Changing an antibody Fv against citrate lyase acyl carrier protein

Target, citrate lyase acyl carrier protein from Tissierellia (possibly one domain of it): MTITCGYERKSDCVVTVMLTDGDIDIEIYSKIEKLFGNQMRNAVKGGAEDLGVKGAKIIVNDFGALDFVIKARTKTALREAMSRRG

Starting binder, with VH and VL each numbered sequentially: VH: QVQLVQSGAEVKKPGASVKVSCKASGYKKKIHEDHWVRQAPGQGLEWMGYIILNVPVKEYNQKFKDRVTMTRDTSTSTVYMELSSLRSEDTAVYYCARQSLVILFEEYWGQGTLVTVSS VL: DVVMTQSPLSLPVTLGQPASISCRSSQSLLTSFGQNRLHWFQQRPGQSPRRLIYKASELASGVPDRFSGSGSGTDFTLKISRVEAEDVGVYYCSQSYATPPTFGGGTKVEIK

This is the structural model for those sequences.
Amino acid sequence: MTITCGYERKSDCVVTVMLTDGDIDIEIYSKIEKLFGNQMRNAVKGGAEDLGVKGAKIIVNDFGALDFVIKARTKTALREAMSRRG
Amino acid sequence: QVQLVQSGAEVKKPGASVKVSCKASGYKKKIHEDHWVRQAPGQGLEWMGYIILNVPVKEYNQKFKDRVTMTRDTSTSTVYMELSSLRSEDTAVYYCARQSLVILFEEYWGQGTLVTVSS
Amino acid sequence: DVVMTQSPLSLPVTLGQPASISCRSSQSLLTSFGQNRLHWFQQRPGQSPRRLIYKASELASGVPDRFSGSGSGTDFTLKISRVEAEDVGVYYCSQSYATPPTFGGGTKVEIK
Repeated sequence: MTITCGYERKSDCVVTVMLTDGDIDIEIYSKIEKLFGNQMRNAVKGGAEDLGVKGAKIIVNDFGALDFVIKARTKTALREAMSRRG
Repeated sequence: QVQLVQSGAEVKKPGASVKVSCKASGYKKKIHEDHWVRQAPGQGLEWMGYIILNVPVKEYNQKFKDRVTMTRDTSTSTVYMELSSLRSEDTAVYYCARQSLVILFEEYWGQGTLVTVSS
Repeated sequence: DVVMTQSPLSLPVTLGQPASISCRSSQSLLTSFGQNRLHWFQQRPGQSPRRLIYKASELASGVPDRFSGSGSGTDFTLKISRVEAEDVGVYYCSQSYATPPTFGGGTKVEIK
């Protein structure tokens, strides 16, 4: 089951997650990915690490979000996904 | 123009299997979910499962888990749903539906495949 | 499984008049961050289903603004402000909160 958090609007992002048995797999869609893609991946990774998530597919569709927004949306979506596993 | 084109109608006997195909054309490769939904004659919609492109994730409705298999062939942009041990209750139109995980609101449905199971 | 209950089952309407369809779920569809995982589909005669509304109130691409969705938690409504001839068909609510996703039994909209 996929969980989507966020909005398609300026300075925000849409984060979609699904828990998996593999590693953390991150896919970023952003107009600024070539310049800031590693920073965005680090924000997503940080969110997963904060929650102890070992395996997930995480897709970020960015509309100009700051790194802390990306991290917050990632954690919100992951928390929801984890709560439904039980 | 994006299209999902499904294989043609099938007539099967009880106990047989059916494999329905769903081929995407005009769709640029993006991460997406491919769902299968069936509709018995005069009845509502029933979700069977999904498979996700480029992720080792698929999920079946528990009702069908022992009889359904979903696969994909990325080289032909085709997804398949196979249902085994058919019975008359499996007579339905089977739909594939694709939902983008990147572009919100991007969703496409195949035209449906009638599978008739009769003795 | 989450049970989705629609009413009415049949809805004869006059062209140009409003129509309203109710959907109730056996459990809340509201996520911890305030999103309702409730959707509306239209199936015209002889056609595949088409999403009209996602997440209770968001209009899908290409859907006319005479369609609207409202509600939260367990009770949801689809409204057509002025029914047109092409709105004939069966309307389904669906939940994506729990596995398996489930559909309501449908509401058949007909022109009287």

All structures and effects on binding here are computed predictions, not measurements.

1. Q: Does VL P101R hurt binding? A: No, it is predicted to help. The proline has no stable target contact, while the arginine grazes target Thr2, and VH Leu101 gains packing on target Met18. These small additions may explain the gain. This variant becomes the incumbent, the design on which further changes are made.

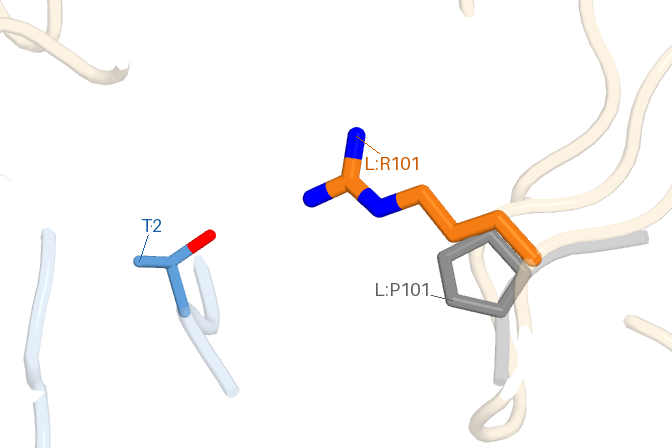
VL P101R beside target Thr2, with the old side chain gray, the new one orange and the target blue. Each close-up shows one of several predicted models, with close polar atoms joined by dashes; a bond that most other predictions lack is treated as absent in the text.

2. Q: Does VH I103M make this a better binder? A: No, it is predicted to be about the same, so the incumbent stays. Unlike isoleucine, methionine brushes target Glu8, Asn61 and Phe63. Neighbouring VH Val102 and Leu104 gain contacts, perhaps offset by VH Leu101 losing target Met18.

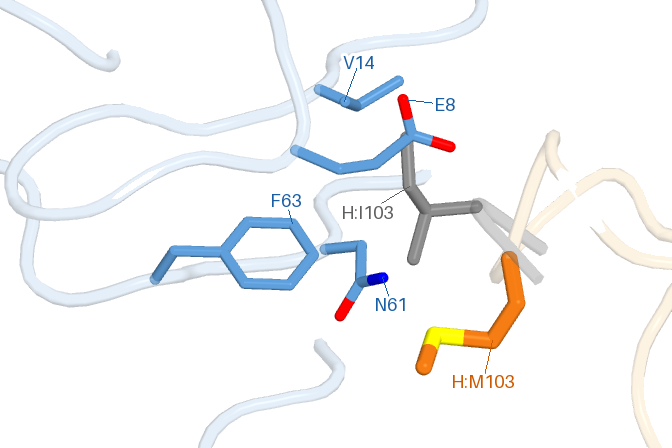
VH I103M with target Glu8, Val14, Asn61 and Phe63.

3. Q: If I introduce VL A98P, does binding go down? A: Yes, predicted binding drops sharply. The alanine in CDR-L3 only grazes target Met1, and with proline no reliable pose emerges. Proline may restrict the loop unfavourably in this background, but the contacts do not explain the drop.

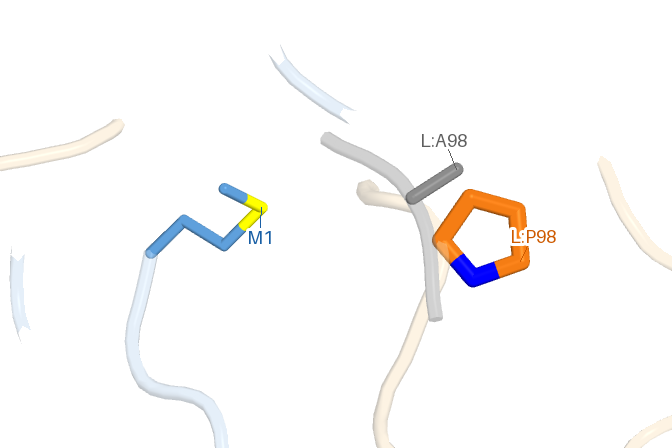
VL A98P near target Met1.

4. Q: Do VH L101T, VL T31I and VL Y97T hurt binding? A: Yes, they are predicted to hurt it badly. In the incumbent, VH Leu101 rests on target Met18 and Ile59, VL Thr31 on target Glu80, and VL Tyr97 on target Arg84. The smaller threonines may sacrifice packing, but the variant has no dependable pose and no single change can be blamed.

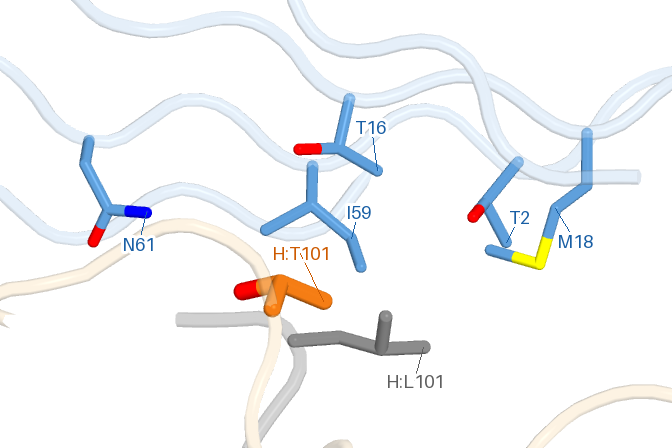
VH L101T laid onto the incumbent's pose, with target Thr2, Thr16, Met18, Ile59 and Asn61.

5. Q: Does VH E33D make this a better binder? A: No, a far worse one in the prediction. The glutamate hydrogen-bonds to target Thr2, and the aspartate variant cannot be placed with confidence. Aspartate keeps the charge but is one carbon shorter, so reach probably matters here.

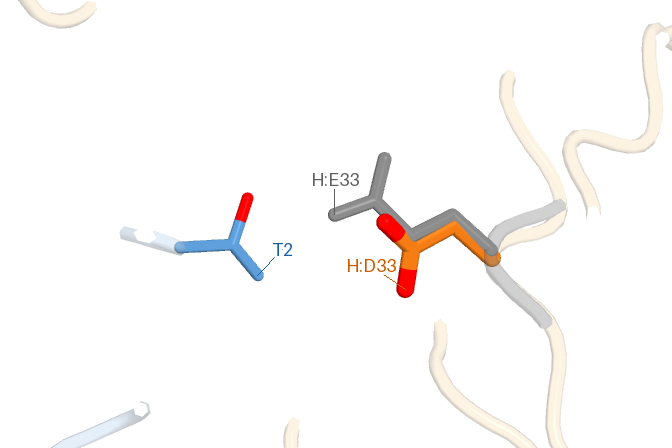
VH E33D laid onto the incumbent's pose, with target Thr2.

6. Q: If I introduce VH I52L, VL F33Y and VL Y97N, does binding go down? A: No, predicted binding holds steady. VH Leu52 still lies against target Met18. VL Tyr33 keeps the ring's packing and adds a hydrogen bond to the target Thr4 backbone, while VL Asn97 trades packing on target Arg84 for another hydrogen bond. Elsewhere, new bonds to target Asn61 and Gly6 may be balanced by lost contacts with target Met18 and Glu80. The incumbent stays.

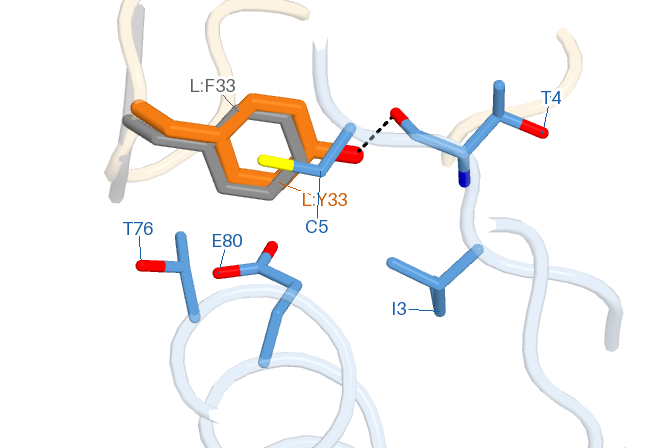
VL F33Y with target Ile3, Thr4, Cys5, Thr76 and Glu80.

7. Q: Do VH I103M, VL R37Y and VL A98P hurt binding? A: No, they are predicted to help, and all three enter the incumbent. VL Arg37 hydrogen-bonds to the target Thr2 backbone but sits near target Arg84, another positive charge. Neutral tyrosine bonds to the target Thr4 backbone instead. VL Pro98 grazes target Arg84, VH Met103 grazes target Glu8 and Asn61, and VH Val102 and Leu104 gain contacts as in variant 2. Alone, the methionine makes little difference and the proline is harmful, so relief of charge repulsion is a plausible cause, though the changes may depend on each other.

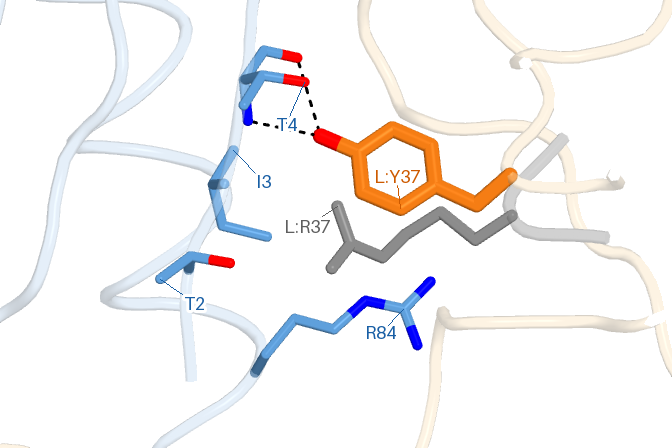
VL R37Y with target Thr2, Ile3, Thr4 and Arg84.

8. Q: Do VH I31L, VL F33D and VL Y97K make this a better binder? A: No, it is predicted to be far worse. VL Phe33 covers target Ile3, Thr4, Cys5, Thr76 and Glu80, of which aspartate retains only Cys5 and Thr76. VL Lys97 gives up tyrosine's packing and bonding across target Glu80 and Arg84, making just a backbone bond to the latter. VH Leu31 extends its packing to target Glu27 and Tyr29. Replacing a ring with an acid near target Glu80 is a likely cost, though it is not tested alone.

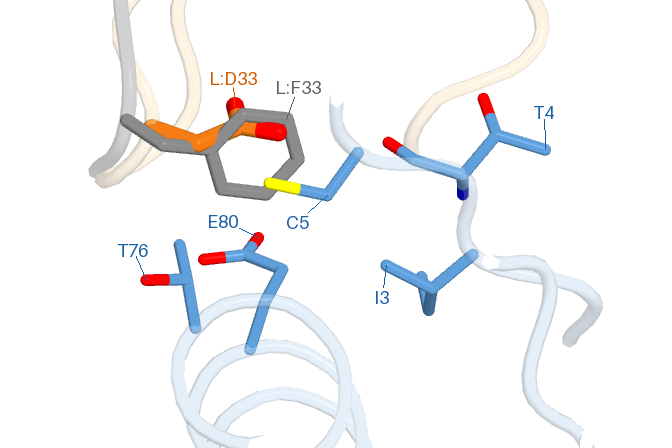
VL F33D with target Ile3, Thr4, Cys5, Thr76 and Glu80.

9. Q: If I introduce VH E59F, VH V102H and VL Y54N, does binding go down? A: Yes, predicted binding falls steeply. In the incumbent, VH Glu59 hydrogen-bonds to the target Met1 backbone, VH Val102 sits against target Tyr29 and Asn61, and framework VL Tyr54 bonds to target Glu8. All three sites may be disturbed, but no trustworthy pose shows how.

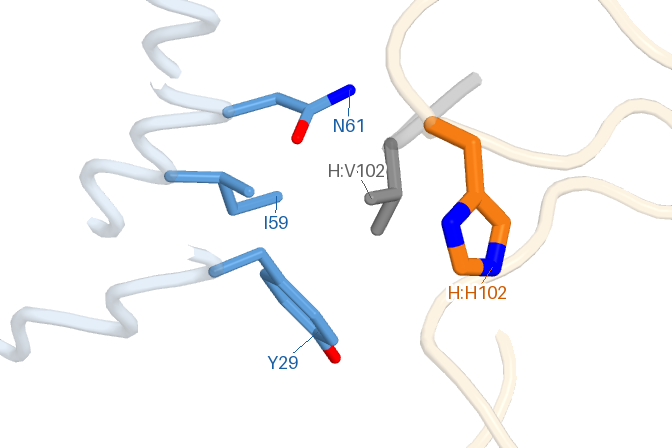
VH V102H laid onto the incumbent's pose, with target Tyr29, Ile59 and Asn61.

10. Q: Do VL S32H, Y54R and Y97R hurt binding? A: No, predicted binding is essentially unchanged, and the incumbent stays. VL His32 keeps a side-chain bond to target Glu80 and swaps the backbone bond for packing. VL Arg54 loses tyrosine's bond to target Glu8. VL Arg97 replaces a hydrogen bond to target Glu80 with a salt bridge, but brings positive charge near target Arg84. Gains and losses appear to cancel.

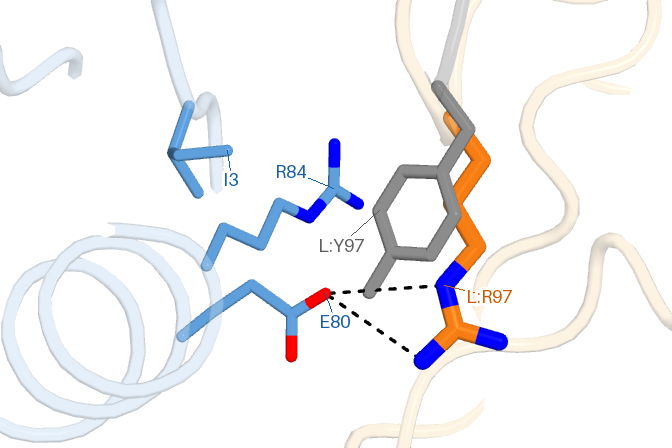
VL Y97R with target Ile3, Glu80 and Arg84.

11. Q: Do VH V57I, VH M103G and VL K55L make this a better binder? A: No, a worse one by prediction. VH Ile57 meets target Met18 as valine does. VH Gly103 gains a backbone bond to target Asn61, while VH Val102 loses its hold on that residue. VL Leu55 cannot make lysine's hydrogen bonds to target Thr4. That loss, or a more flexible CDR-H3, could be responsible.

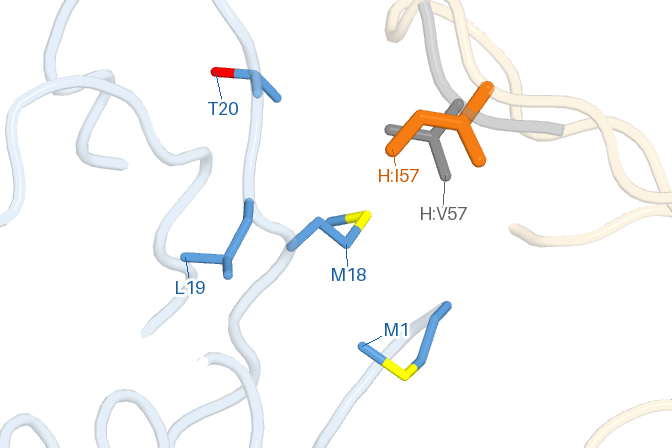
VH V57I with target Met1, Met18, Leu19 and Thr20.

12. Q: If I introduce VL T31S, N36Y and Y97K, does binding go down? A: No, predicted binding goes up, and this becomes the incumbent. VL Ser31 only skims target Glu80, where threonine packs, and neither residue at VL position 36 makes stable contact. VL Lys97 again makes only a backbone bond to target Arg84. Meanwhile, VL Tyr37 leaves target Thr4 to hydrogen-bond with target Glu80 and Arg84 and lean on the glutamate. It seems to take over the role of VL Tyr97, though no single change can be credited.

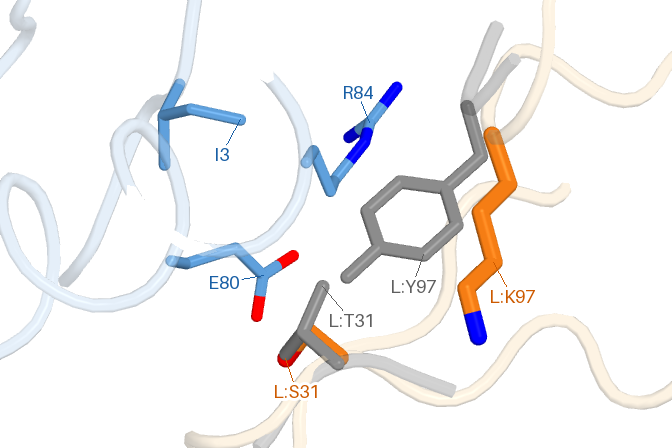
VL Y97K and T31S with target Ile3, Glu80 and Arg84.

13. Q: Does VL S32R hurt binding? A: Yes, it is predicted to hurt. Serine hydrogen-bonds to target Glu80 through both backbone and side chain. Arginine keeps the backbone bond and lies against the glutamate without forming a salt bridge, and VL Tyr37 loses its packing there. A well-placed hydrogen bond seems worth more than an opposite charge.

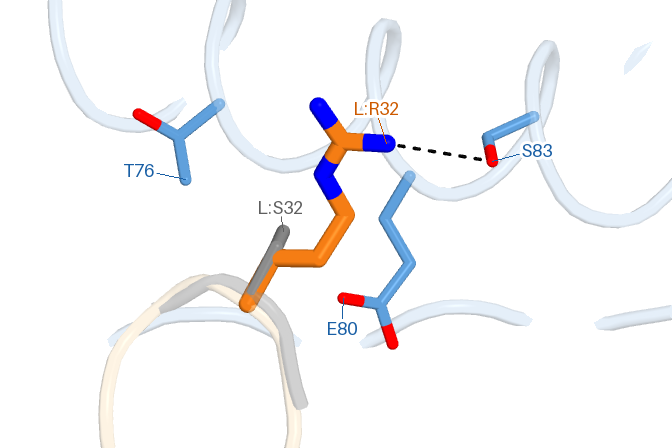
VL S32R with target Thr76, Glu80 and Ser83.

14. Q: Do VL S32R, F33Y and G34L make this a better binder? A: No, the modelled binder is far worse. VL Arg32 loses both of serine's bonds to target Glu80. VL Tyr33 bonds to the target Thr4 backbone but stops packing on target Ile3 and Thr4, and VL Lys55 loses its bond to that backbone. VL Leu34 adds only a light touch on target Tyr7. Since variant 6 tolerates the tyrosine, the arginine and the loss of glycine's flexibility are likelier causes.

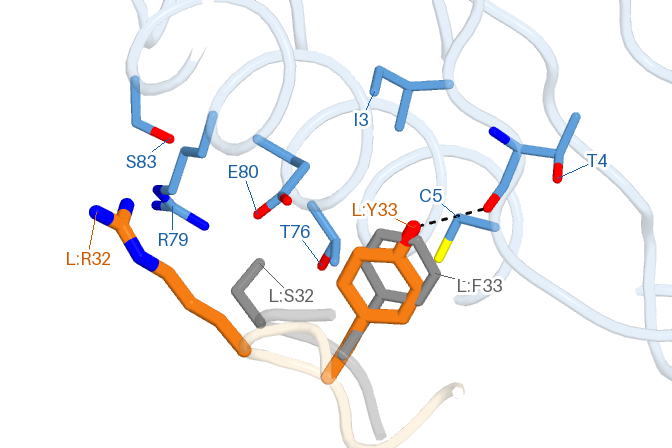
VL F33Y and S32R with target Ile3, Thr4, Cys5, Thr76, Arg79, Glu80 and Ser83.

15. Q: If I introduce VL K97D, does binding go down? A: Yes, it is predicted to drop. Aspartate gains packing and a salt bridge with target Arg84 but loses the backbone bond and sits near target Glu80, on which VL Tyr37 no longer packs. Repulsion and lost contacts probably outweigh the bridge.

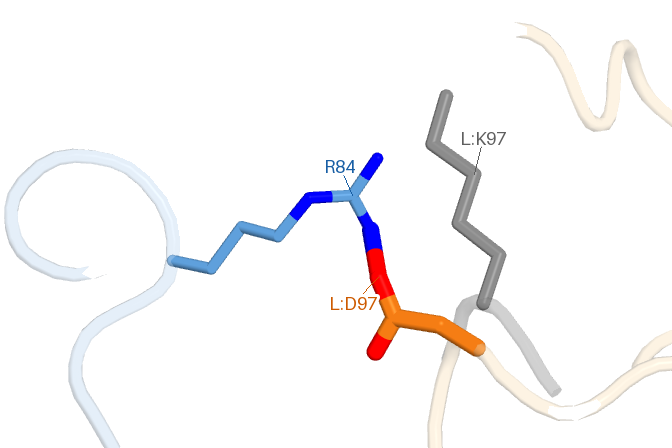
VL K97D with target Arg84.

16. Q: Do VH V102L, VH F105Y and VL S96D hurt binding? A: Yes, the predicted loss is large. VH Leu102 keeps valine's packing on target Tyr29 but not on target Asn61. VH Tyr105 loses phenylalanine's packing and backbone bond with target Glu8, and VH Leu101 loses its backbone bond to target Thr16. VL Asp96, like serine, only brushes target Arg84. The larger side chains may unseat CDR-H3, though the changes are not separated.

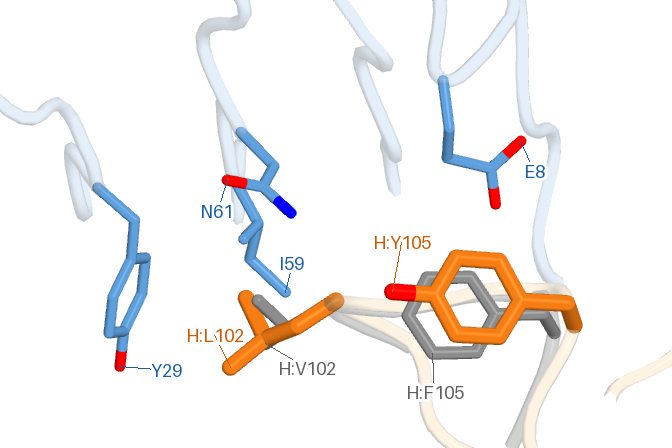
VH V102L and F105Y with target Glu8, Tyr29, Ile59 and Asn61.

The best design is variant 12, predicted to bind far better than the start, with a confidently modelled interface. It carries VH I103M and VL T31S, N36Y, R37Y, Y97K, A98P and P101R.

Final sequence: VH: QVQLVQSGAEVKKPGASVKVSCKASGYKKKIHEDHWVRQAPGQGLEWMGYIILNVPVKEYNQKFKDRVTMTRDTSTSTVYMELSSLRSEDTAVYYCARQSLVMLFEEYWGQGTLVTVSS VL: DVVMTQSPLSLPVTLGQPASISCRSSQSLLSSFGQYYLHWFQQRPGQSPRRLIYKASELASGVPDRFSGSGSGTDFTLKISRVEAEDVGVYYCSQSKPTPRTFGGGTKVEIK

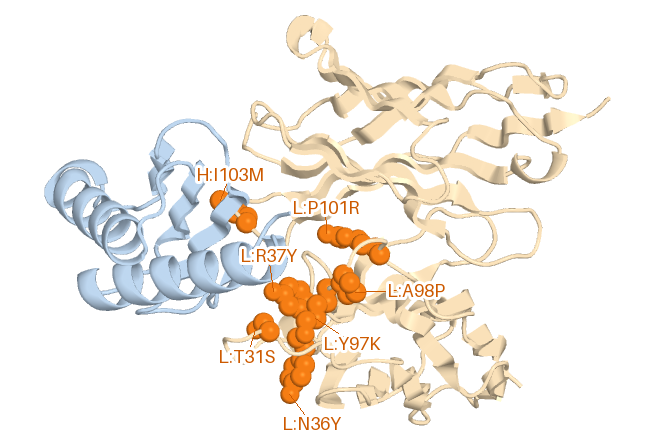
The final complex, with the target pale blue, the binder pale orange and side chains that differ from the start as orange spheres.

Against the target's strands, the predictions favor hydrophobic side chains: VH Ile31, Ile52, Val55, Leu101, Val102 and Leu104 cover a surface that includes target Val14, Met18, Tyr29 and Ile59. Along the target's first residues, they favor polar partners with enough reach: VH Glu33, Tyr50 and Glu59 for target Met1 and Thr2, and VL Gln35, Tyr54, Lys55 and Glu58 for the stretch from target Thr4 to Arg9. The CDR-H3 backbone adds bonds to target Glu8, Thr16 and Asn61.

At the helix bearing target Glu80 and Arg84, the predictions favor a hydrogen-bonding side chain such as serine at VL 32, an aromatic ring at VL 33 and tyrosine at VL 37. VL 97 accepts several side chains, with lysine in the best design. They disfavor aspartate at VL 97, arginine at VL 32 and a shorter acid at VH 33. On the weaker evidence of combined changes, they also disfavor removing the VL 33 ring or enlarging VH Val102.